Q: Which surface of the target, sigma-70 region 2 from Eubacteriales, is the binder meant to cover? Here are the sequences.

Target: MDDDKIVELFWQRAESAIRETEKKYTRYIKYIAYRILGNHEDAEECENDVYLKTWNSIPPNRPNVLPAFLAKITRNLALDKYDKLKAKKRGAGQVDIVLEELSDCIPDPDSVSDLADEFALSKAISEFLHTLPEQTCNVFVRRYWYMSTNREIASLYHISETNVGSILHRTRILLKDYLEKEGFTI

Starting minibinder: MTREEIFEYLGLTEEEAEAFKNGEGTDQLRVLLVKLLQKTDDEEIRRFIRLMMFQASILKFVYNR

Structure prediction before any mutation:
């Protein structure tokens, strides 16, 4: 549904305005809220507050760019909730950084688009992890499962941050090579 | 993102969450993630789903540690 039509539904006080907004923008709103609040439960609660706030703000507002209007409400409500909950983290960029690190060693989404391909990939990754020396595997799991920074990993295992970076770099290269030998296109 | 945060993000039922705690939920998580990946064309959401698919691939290994 076009955004202008959604805005008009809000002005008409039609409850379908909320359903149409959720259908189109739920992932966008949850993403913004999650980056500030750091967990799903709080982000989902925030999303519900966004729909209520939008309902009470249109009318009298008539936004020209509905997603920008929703983003502003979402950010303001998420920051408000963050302050009340005393949450320690505001949308740290570790997800984005980890995705960039992995982009060169895992297959393109288009090449792993069905369930059989996903199971084959998952099996290959699990087998790869079992080939690693214990410390190498521990560093890799801390980085990519626990989302720890290289500095945190270095402190945890009493090694240098440079050494952590070297381990992760070599291990990503090994993973890429392993998956290519298994027939995956990286 | 922690294992529990991933489970919360995906909105798993108590039965699904229990299966993951027992190591049996990894296949079910991958099925869900493949379906979500097919339903979105937002590149940032697709990248996030792929990270979760990768993490699910190591979930059984993490449980056995």
């Amino acid at each position: 549904m076009d955004d202008d039509k959604i805005v008009e539904l809000f002005w008409q006080r039609a409850e379908s305005a909320i359903r149409e907004t959720e259908k189109k923008y739920t992932r966008y709103i949850k993403y913004i809220a999650y980056r500030i609040l750091g967990n799903h439960e709080d982000a989902e609660e925030c999303e519900n507050d966004v729909y209520l706030k939008t309902w009470n703000s249109i009318p009298p507002n008539r936004p020209n760019v509905l997603p920008a209007f929703l983003a502003k409400i979402t950010r303001n409500l998420a920051l408000d909730k963050y302050d009340k909950l005393k949450a320690k983290k505001r949308g740290a960029g570790q997800v984005d950084i980890v995705l960039e690190e992995l982009s060169d060693c895992i297959p393109d989404p288009d090449s792993v688009s069905d369930l059989a391909d996903e199971f084959a990939l998952s099996k290959a990754i699990s087998e790869f992890l079992h080939t690693l020396p214990e410390q190498t595997c521990n560093v890799f799991v801390r980085r990519y499962w626990y989302m720890s920074t290289n500095r945190e990993i270095a402190s945890l295992y009493h090694i240098s941050e440079t050494n952590v970076g070297s381990i992760l770099h070599r291990t990503r290269i090994l993973l890429k090579d392993y998956l290519e030998k298994e027939g995956f296109t990286i | 993102m922690t294992r529990e945060e991933i489970f919360e993000y995906l909105g798993l039922t108590e039965e699904e969450a229990e299966a993951f705690k027992n190591g049996e939920g990894t296949d079910q998580l991958r099925v869900l993630l493949v379906k979500l990946l097919q339903k979105t064309d937002d590149e940032e959401i697709r990248r996030f789903i792929r990270l979760m698919m990768f993490q699910a691939s190591i979930l059984k290994f993490v449980y056995n540690r």

A: A stretch of helices and connecting loops that mixes hydrophobic and charged side chains. The starting binder has no reliable pose there. All structures and changes in binding here come from computation, not measurement.

Q: What does Glu8Leu/Arg46Gln do, in the binder's first and fourth helices?

A: Predicted affinity is essentially unchanged. Neither new side chain keeps a steady hold on the target, and the starting design stays.

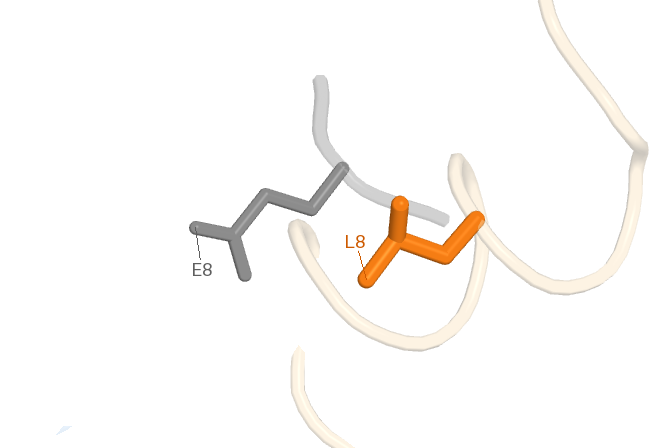
Glu8Leu, with the old binder overlaid on the new pose and no target residue near enough to draw; close-ups show old side chains gray, new ones orange and target residues blue. Only one of the repeated predictions is pictured each time, with dashes for its possible hydrogen bonds; only those that persist from model to model count as bonds in the text.

Q: And Lys21Met/Phe48Tyr/Ser57Lys, one mutation in the second helix and two in the fourth?

A: Predicted affinity increases, making this the best design so far. Lys57 forms a salt bridge with target Glu118 and lies against Leu121, Ser122 and Ile125. Tyr48 meets target Val95, while Met21 only grazes Trp145. Lysine's charged tip and long hydrocarbon stem plausibly suit that mixed patch, though no mutation is isolated.

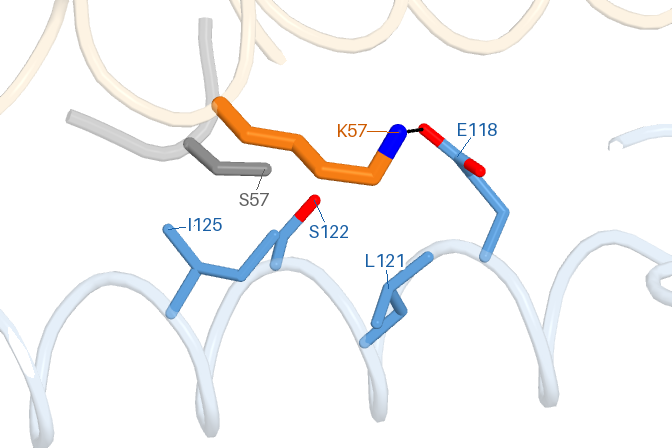
Ser57Lys with target Glu118, Leu121, Ser122 and Ile125.

Q: In the first helix, Arg3 rests on target Trp145 and hydrogen-bonds to its backbone, while Phe7 has no steady partner. Arg47, in the fourth, touches target Leu99 and pairs with Asp96. What about Arg3Glu/Phe7Asp/Arg47Lys?

A: The predicted effect is negative, and the pose becomes uncertain. Glutamate cannot donate arginine's hydrogen bond, and lysine keeps the charge at 47 with fewer ways to bond. Either could contribute.

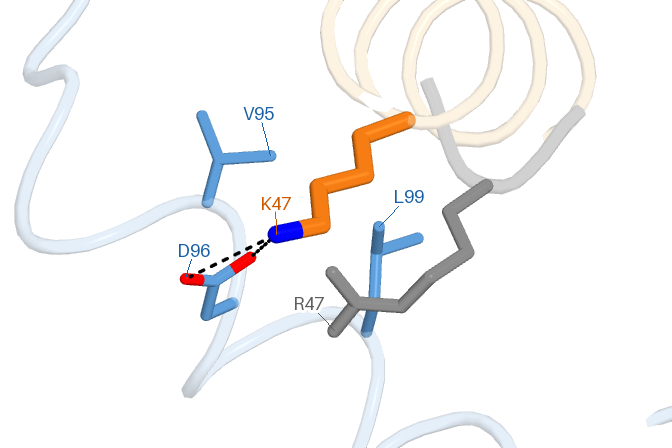
Arg47Lys with target Val95, Asp96 and Leu99.

Q: Along the fourth helix, Leu51 contacts target Val95 and Met147, and Ile58 contacts Leu129 and Trp145. How does Leu51Lys/Ile58Arg fare?

A: Predicted affinity falls sharply, leaving no dependable pose. Both mutations put charges among hydrophobic neighbours, which probably cannot repay the cost of stripping away their water.

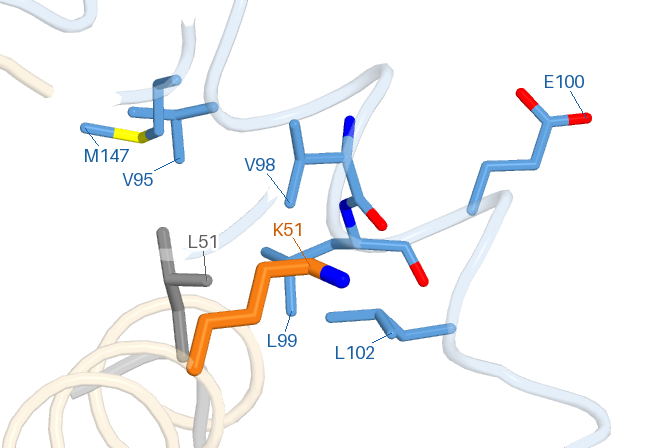
Leu51Lys on the earlier design's pose, with target residues including Val95, Leu99 and Met147.

Q: Met1Gln/Glu4Gln/Leu51Ile changes that same leucine and two N-terminal residues without steady contacts. What happens?

A: The predicted effect is about neutral, so the candidate is not kept. Ile51 reaches target Val95, Val98, Leu99 and Met147, the glutamines find no lasting partner, and Lys57 loses target Ile125. The patch seems to accept another hydrophobic side chain of leucine's size.

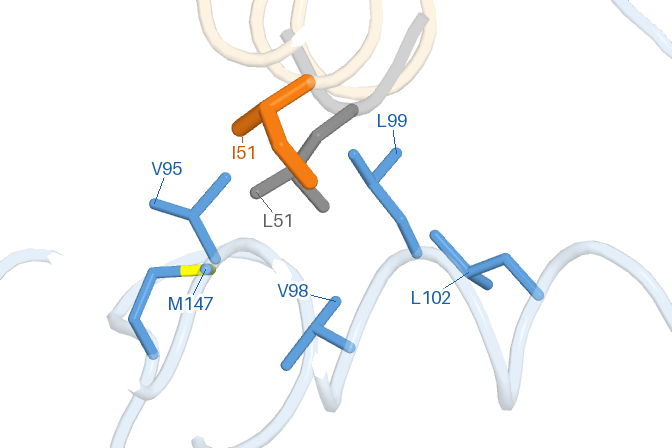
Leu51Ile with target Val95, Val98, Leu99, Leu102 and Met147.

Q: Further along the fourth helix, Val62 sits against target Val141 and Trp145. What of Leu51His/Val62Ser?

A: There is a large decrease in predicted affinity, and the binder has no clear placement. Both positions become more polar, likely weakening hydrophobic packing, but their shares cannot be separated.

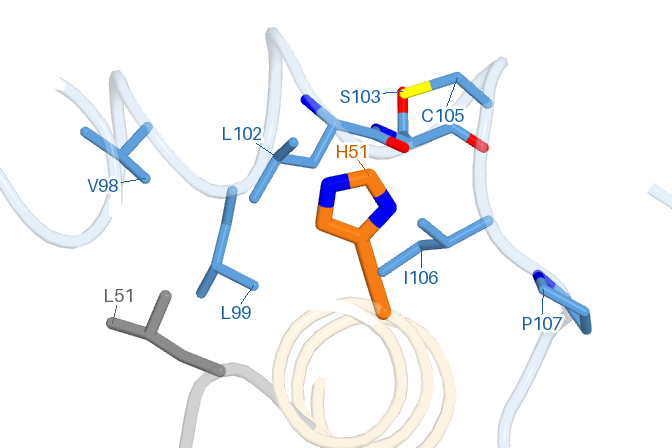
Leu51His on the earlier design's pose, with target residues including Val98, Leu99, Leu102 and Ile106.

Q: Arg30, in the third helix, touches target Glu118 and Phe119 and hydrogen-bonds to Ser122. Arg50, in the fourth, touches Pro109 and pairs with Asp110. What does Arg30Met/Arg50Gln do?

A: Predicted affinity rises, and both mutations carry forward. Met30 and Gln50 retain the packing but give up the hydrogen bond and salt bridge. Elsewhere, binder Thr2, Met21 and Met53 settle against target Arg90, Trp145 and Glu118, respectively. Better overall packing may outweigh the polar losses.

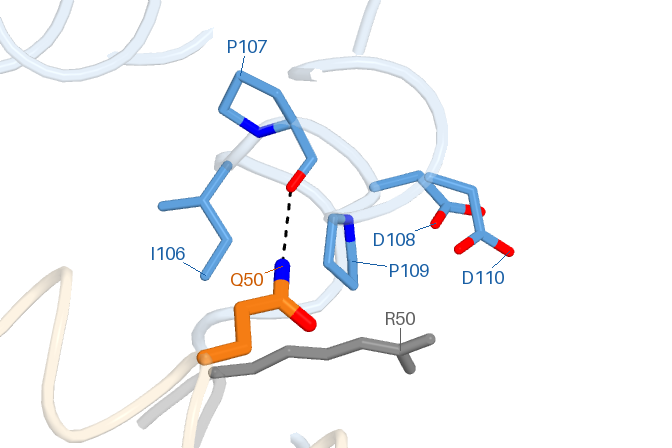
Arg50Gln with the target loop from Ile106 to Asp110.

Q: Gln50 now lies on target Pro109, and Leu59, in the same helix, on Trp145. How about Gln50Arg/Leu59Ala?

A: The predicted effect is positive, giving a new best design so far. Arg50 forms salt bridges with target Asp108 and Asp110, a natural match for this acidic loop. Ala59 still touches Trp145, and binder Gln55 gains a hydrogen bond to that tryptophan's backbone, although some contacts with target Lys88 and Lys89 disappear. The smaller alanine may let the helix sit closer. Arginine's return also cautions against crediting Gln50 for the previous gain.

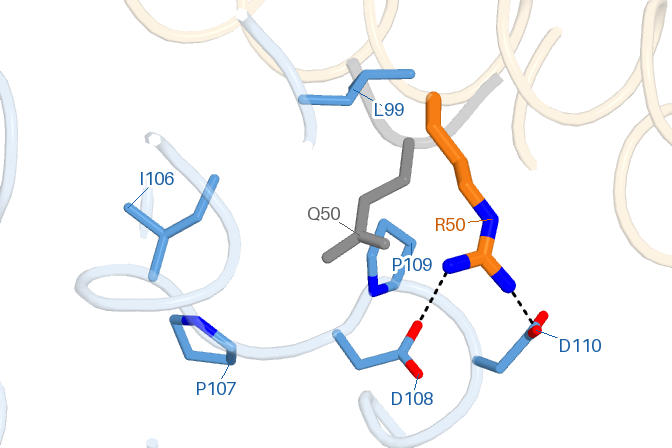
Gln50Arg with target Leu99 and the loop from Ile106 to Asp110.

Q: Val31, in the third helix, meets target Leu115, while Leu51 now spans Val95, Leu99 and Met147. What comes of Val31Phe/Leu51Ser?

A: Predicted affinity decreases. Phe31 keeps target Leu115, but Ser51 reaches only Leu99, and binder Gln55 loses its hydrogen bonds to the backbone of Tyr144 and Trp145. Serine is probably too small and polar for this patch, and new contacts near the binder's N-terminus apparently do not compensate.

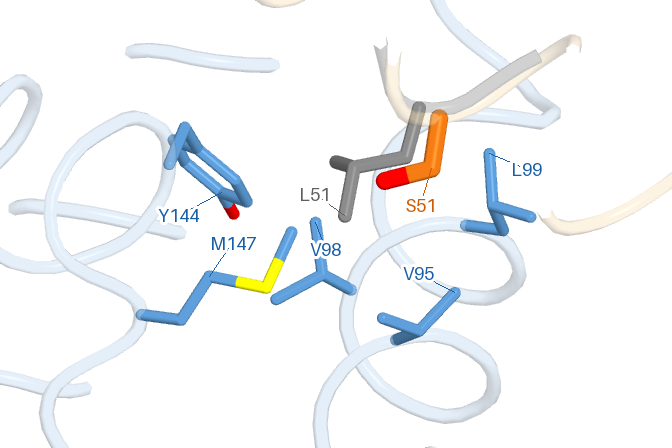
Leu51Ser with target Val95, Val98, Leu99, Tyr144 and Met147.

Q: Late in the fourth helix, Phe61 contacts target Leu129, His130 and Cys137. What does Leu51Ala/Phe61Tyr bring?

A: A steep fall in predicted affinity. Tyr61 keeps those neighbours and adds target Ser126 and Val141, but Ala51 holds only Leu99, and binder Gln55 loses its bond to Tyr144. Since alanine is nonpolar, the likely lesson is that position 51 needs bulk too.

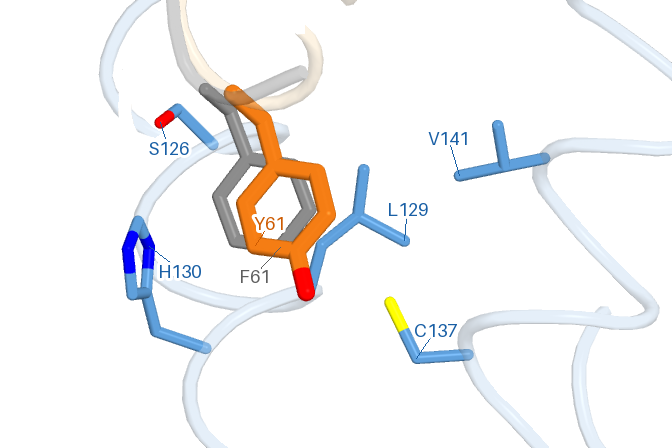
Phe61Tyr with target Ser126, Leu129, His130, Cys137 and Val141.

Q: Arg50 pairs with the loop aspartates, and Gln55, in the same helix, hydrogen-bonds to the backbone of target Tyr144 and Trp145. What about Arg50Asp/Gln55Glu?

A: The predicted effect is strongly negative, with no trustworthy pose. Asp50 would face like charges, and Glu55 lacks the amide that can donate hydrogen bonds to backbone carbonyls. Both are plausible causes.

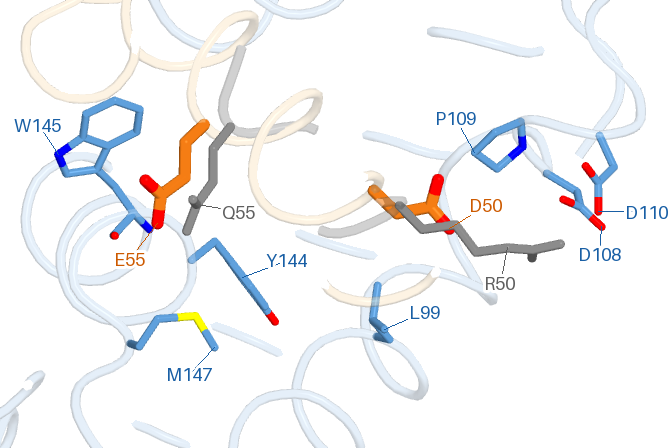
Arg50Asp/Gln55Glu on the earlier design's pose, with target residues including Asp108, Asp110, Tyr144 and Trp145.

Q: Lys35Glu/Gln55Leu/Phe61Lys alters that glutamine, the ring on target Leu129, and a third-helix lysine with no steady contact. How does it do?

A: Predicted affinity drops a long way, and the pose is again unresolved. Leucine's side chain cannot hydrogen-bond, and Lys61 replaces an aromatic ring with a charge beside largely hydrophobic residues. Either may be responsible.

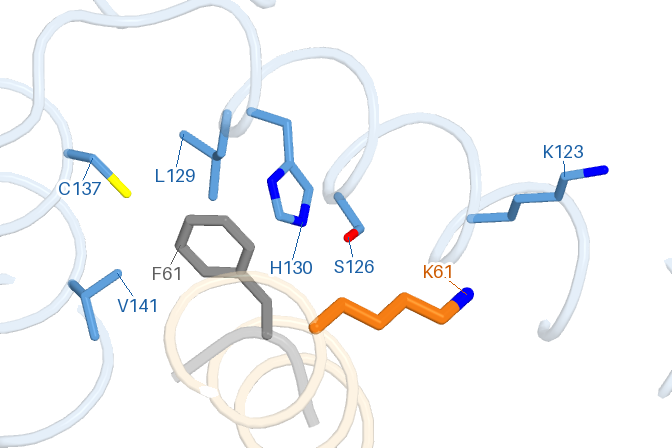
Phe61Lys with target residues including Ser126, Leu129, His130 and Cys137.

Q: In the fourth helix, Glu43 has no steady partner, Phe61 still meets target Leu129, His130 and Cys137, and Val62 meets Val141 and Trp145. What follows from Glu43Lys/Phe61Tyr/Val62Gln?

A: Predicted affinity increases greatly, and this becomes the best design so far. Lys43 lies on target Pro109 and pairs with Asp110, Tyr61 adds Ser126, and Gln62 keeps only Val141. The pose shifts: binder Thr2 and Arg3 gain contacts around target Arg90, while Arg46 and Arg47 lose salt bridges to Asp110 and Asp96. Reversing a negative charge near the acidic loop probably helps, though it is not tested alone. Tyrosine's presence here further suggests that Ala51 caused the earlier fall.

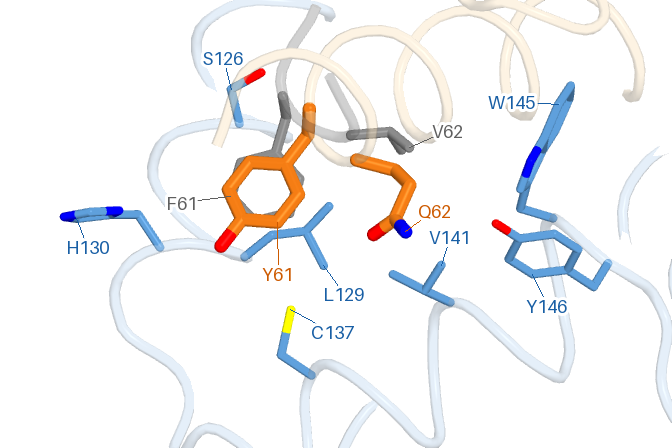
Phe61Tyr/Val62Gln with target residues including Ser126, Leu129, His130, Cys137 and Val141.

Q: Phe7 now rests on target Lys88, and Glu16, in the second helix, has no regular contact. What does Phe7Lys/Glu16Gln do?

A: Predicted affinity falls heavily, and no pose is convincing. Lys7 would put a positive charge beside the target's lysine. Phenylalanine might also support the binder's own fold, which interface contacts cannot show.

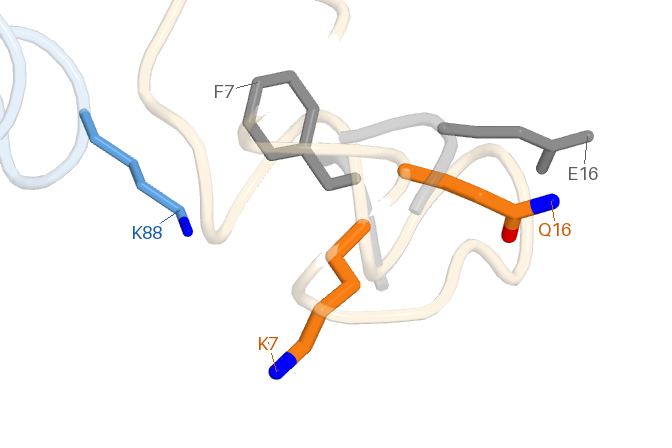
Phe7Lys/Glu16Gln on the earlier design's pose, with target Lys88.

Q: Asn22, in the second helix, hydrogen-bonds to target Lys84. Met53, in the fourth, touches Glu118, and the terminal Arg65 hydrogen-bonds to Asn138. And Asn22Lys/Met53Leu/Arg65Asn?

A: The predicted effect is large and negative. Leu53 keeps target Glu118, but Lys22 has no stable partner and Asn65 merely brushes His130. Binder Arg50 and Gln62 lose target Ser113 and Val141, while a few contacts form elsewhere. Losing the hydrogen bonds at the interface's edges may explain part of the drop.

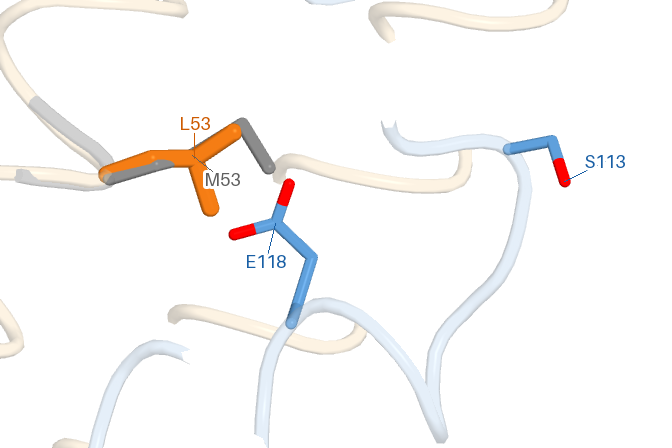
Met53Leu with target Ser113 and Glu118.

Q: Which design is best overall?

A: The one that adds Glu43Lys/Phe61Tyr/Val62Gln to the retained Lys21Met/Arg30Met/Phe48Tyr/Ser57Lys/Leu59Ala. Its predicted affinity is far above the start's, and its modelled interface is confident.

Final binder: MTREEIFEYLGLTEEEAEAFMNGEGTDQLMVLLVKLLQKTDDKEIRRYIRLMMFQAKIAKYQYNR

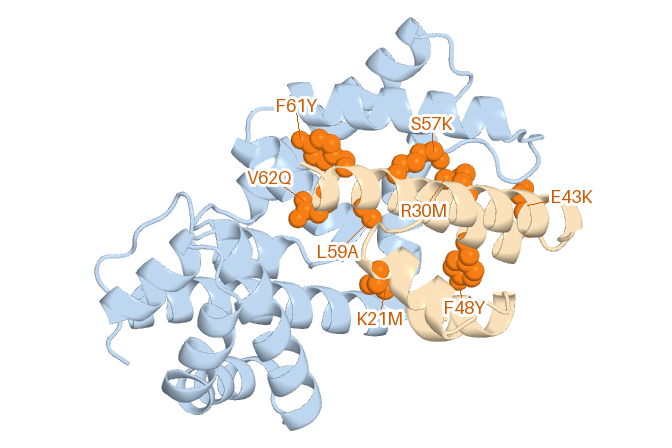
The whole final complex, with the target pale blue, the binder pale orange and side chains that differ from the start as orange spheres.

Q: What does this target want from a binder?

A: The predictions favor a fourth helix with a hydrophobic centre: leucine or isoleucine at 51 against target Leu99, Ile58 against Val141, Tyr144 and Trp145, and an aromatic ring at 61 by Leu129. Binder Phe54, never varied, sits among target Leu102, Ile106, Ile125, Phe140 and Leu175.

Around that centre, they favor positive side chains at binder positions 43, 47, 50 and 57, facing target Asp110, Glu100 and Glu118, and glutamine at 55 to bond with the Tyr144 backbone. Binder Arg3, Phe7, Met21 and Ala59 cover target Lys88 and Trp145, Met30 covers Phe119, and Asn22 and Arg65 supply outlying hydrogen bonds.

They disfavor small or polar residues at 51, charges at 7, 58 or 61, acid facing the acidic loop, and loss of the amide at 55. Every candidate combines mutations, so each preference remains an inference.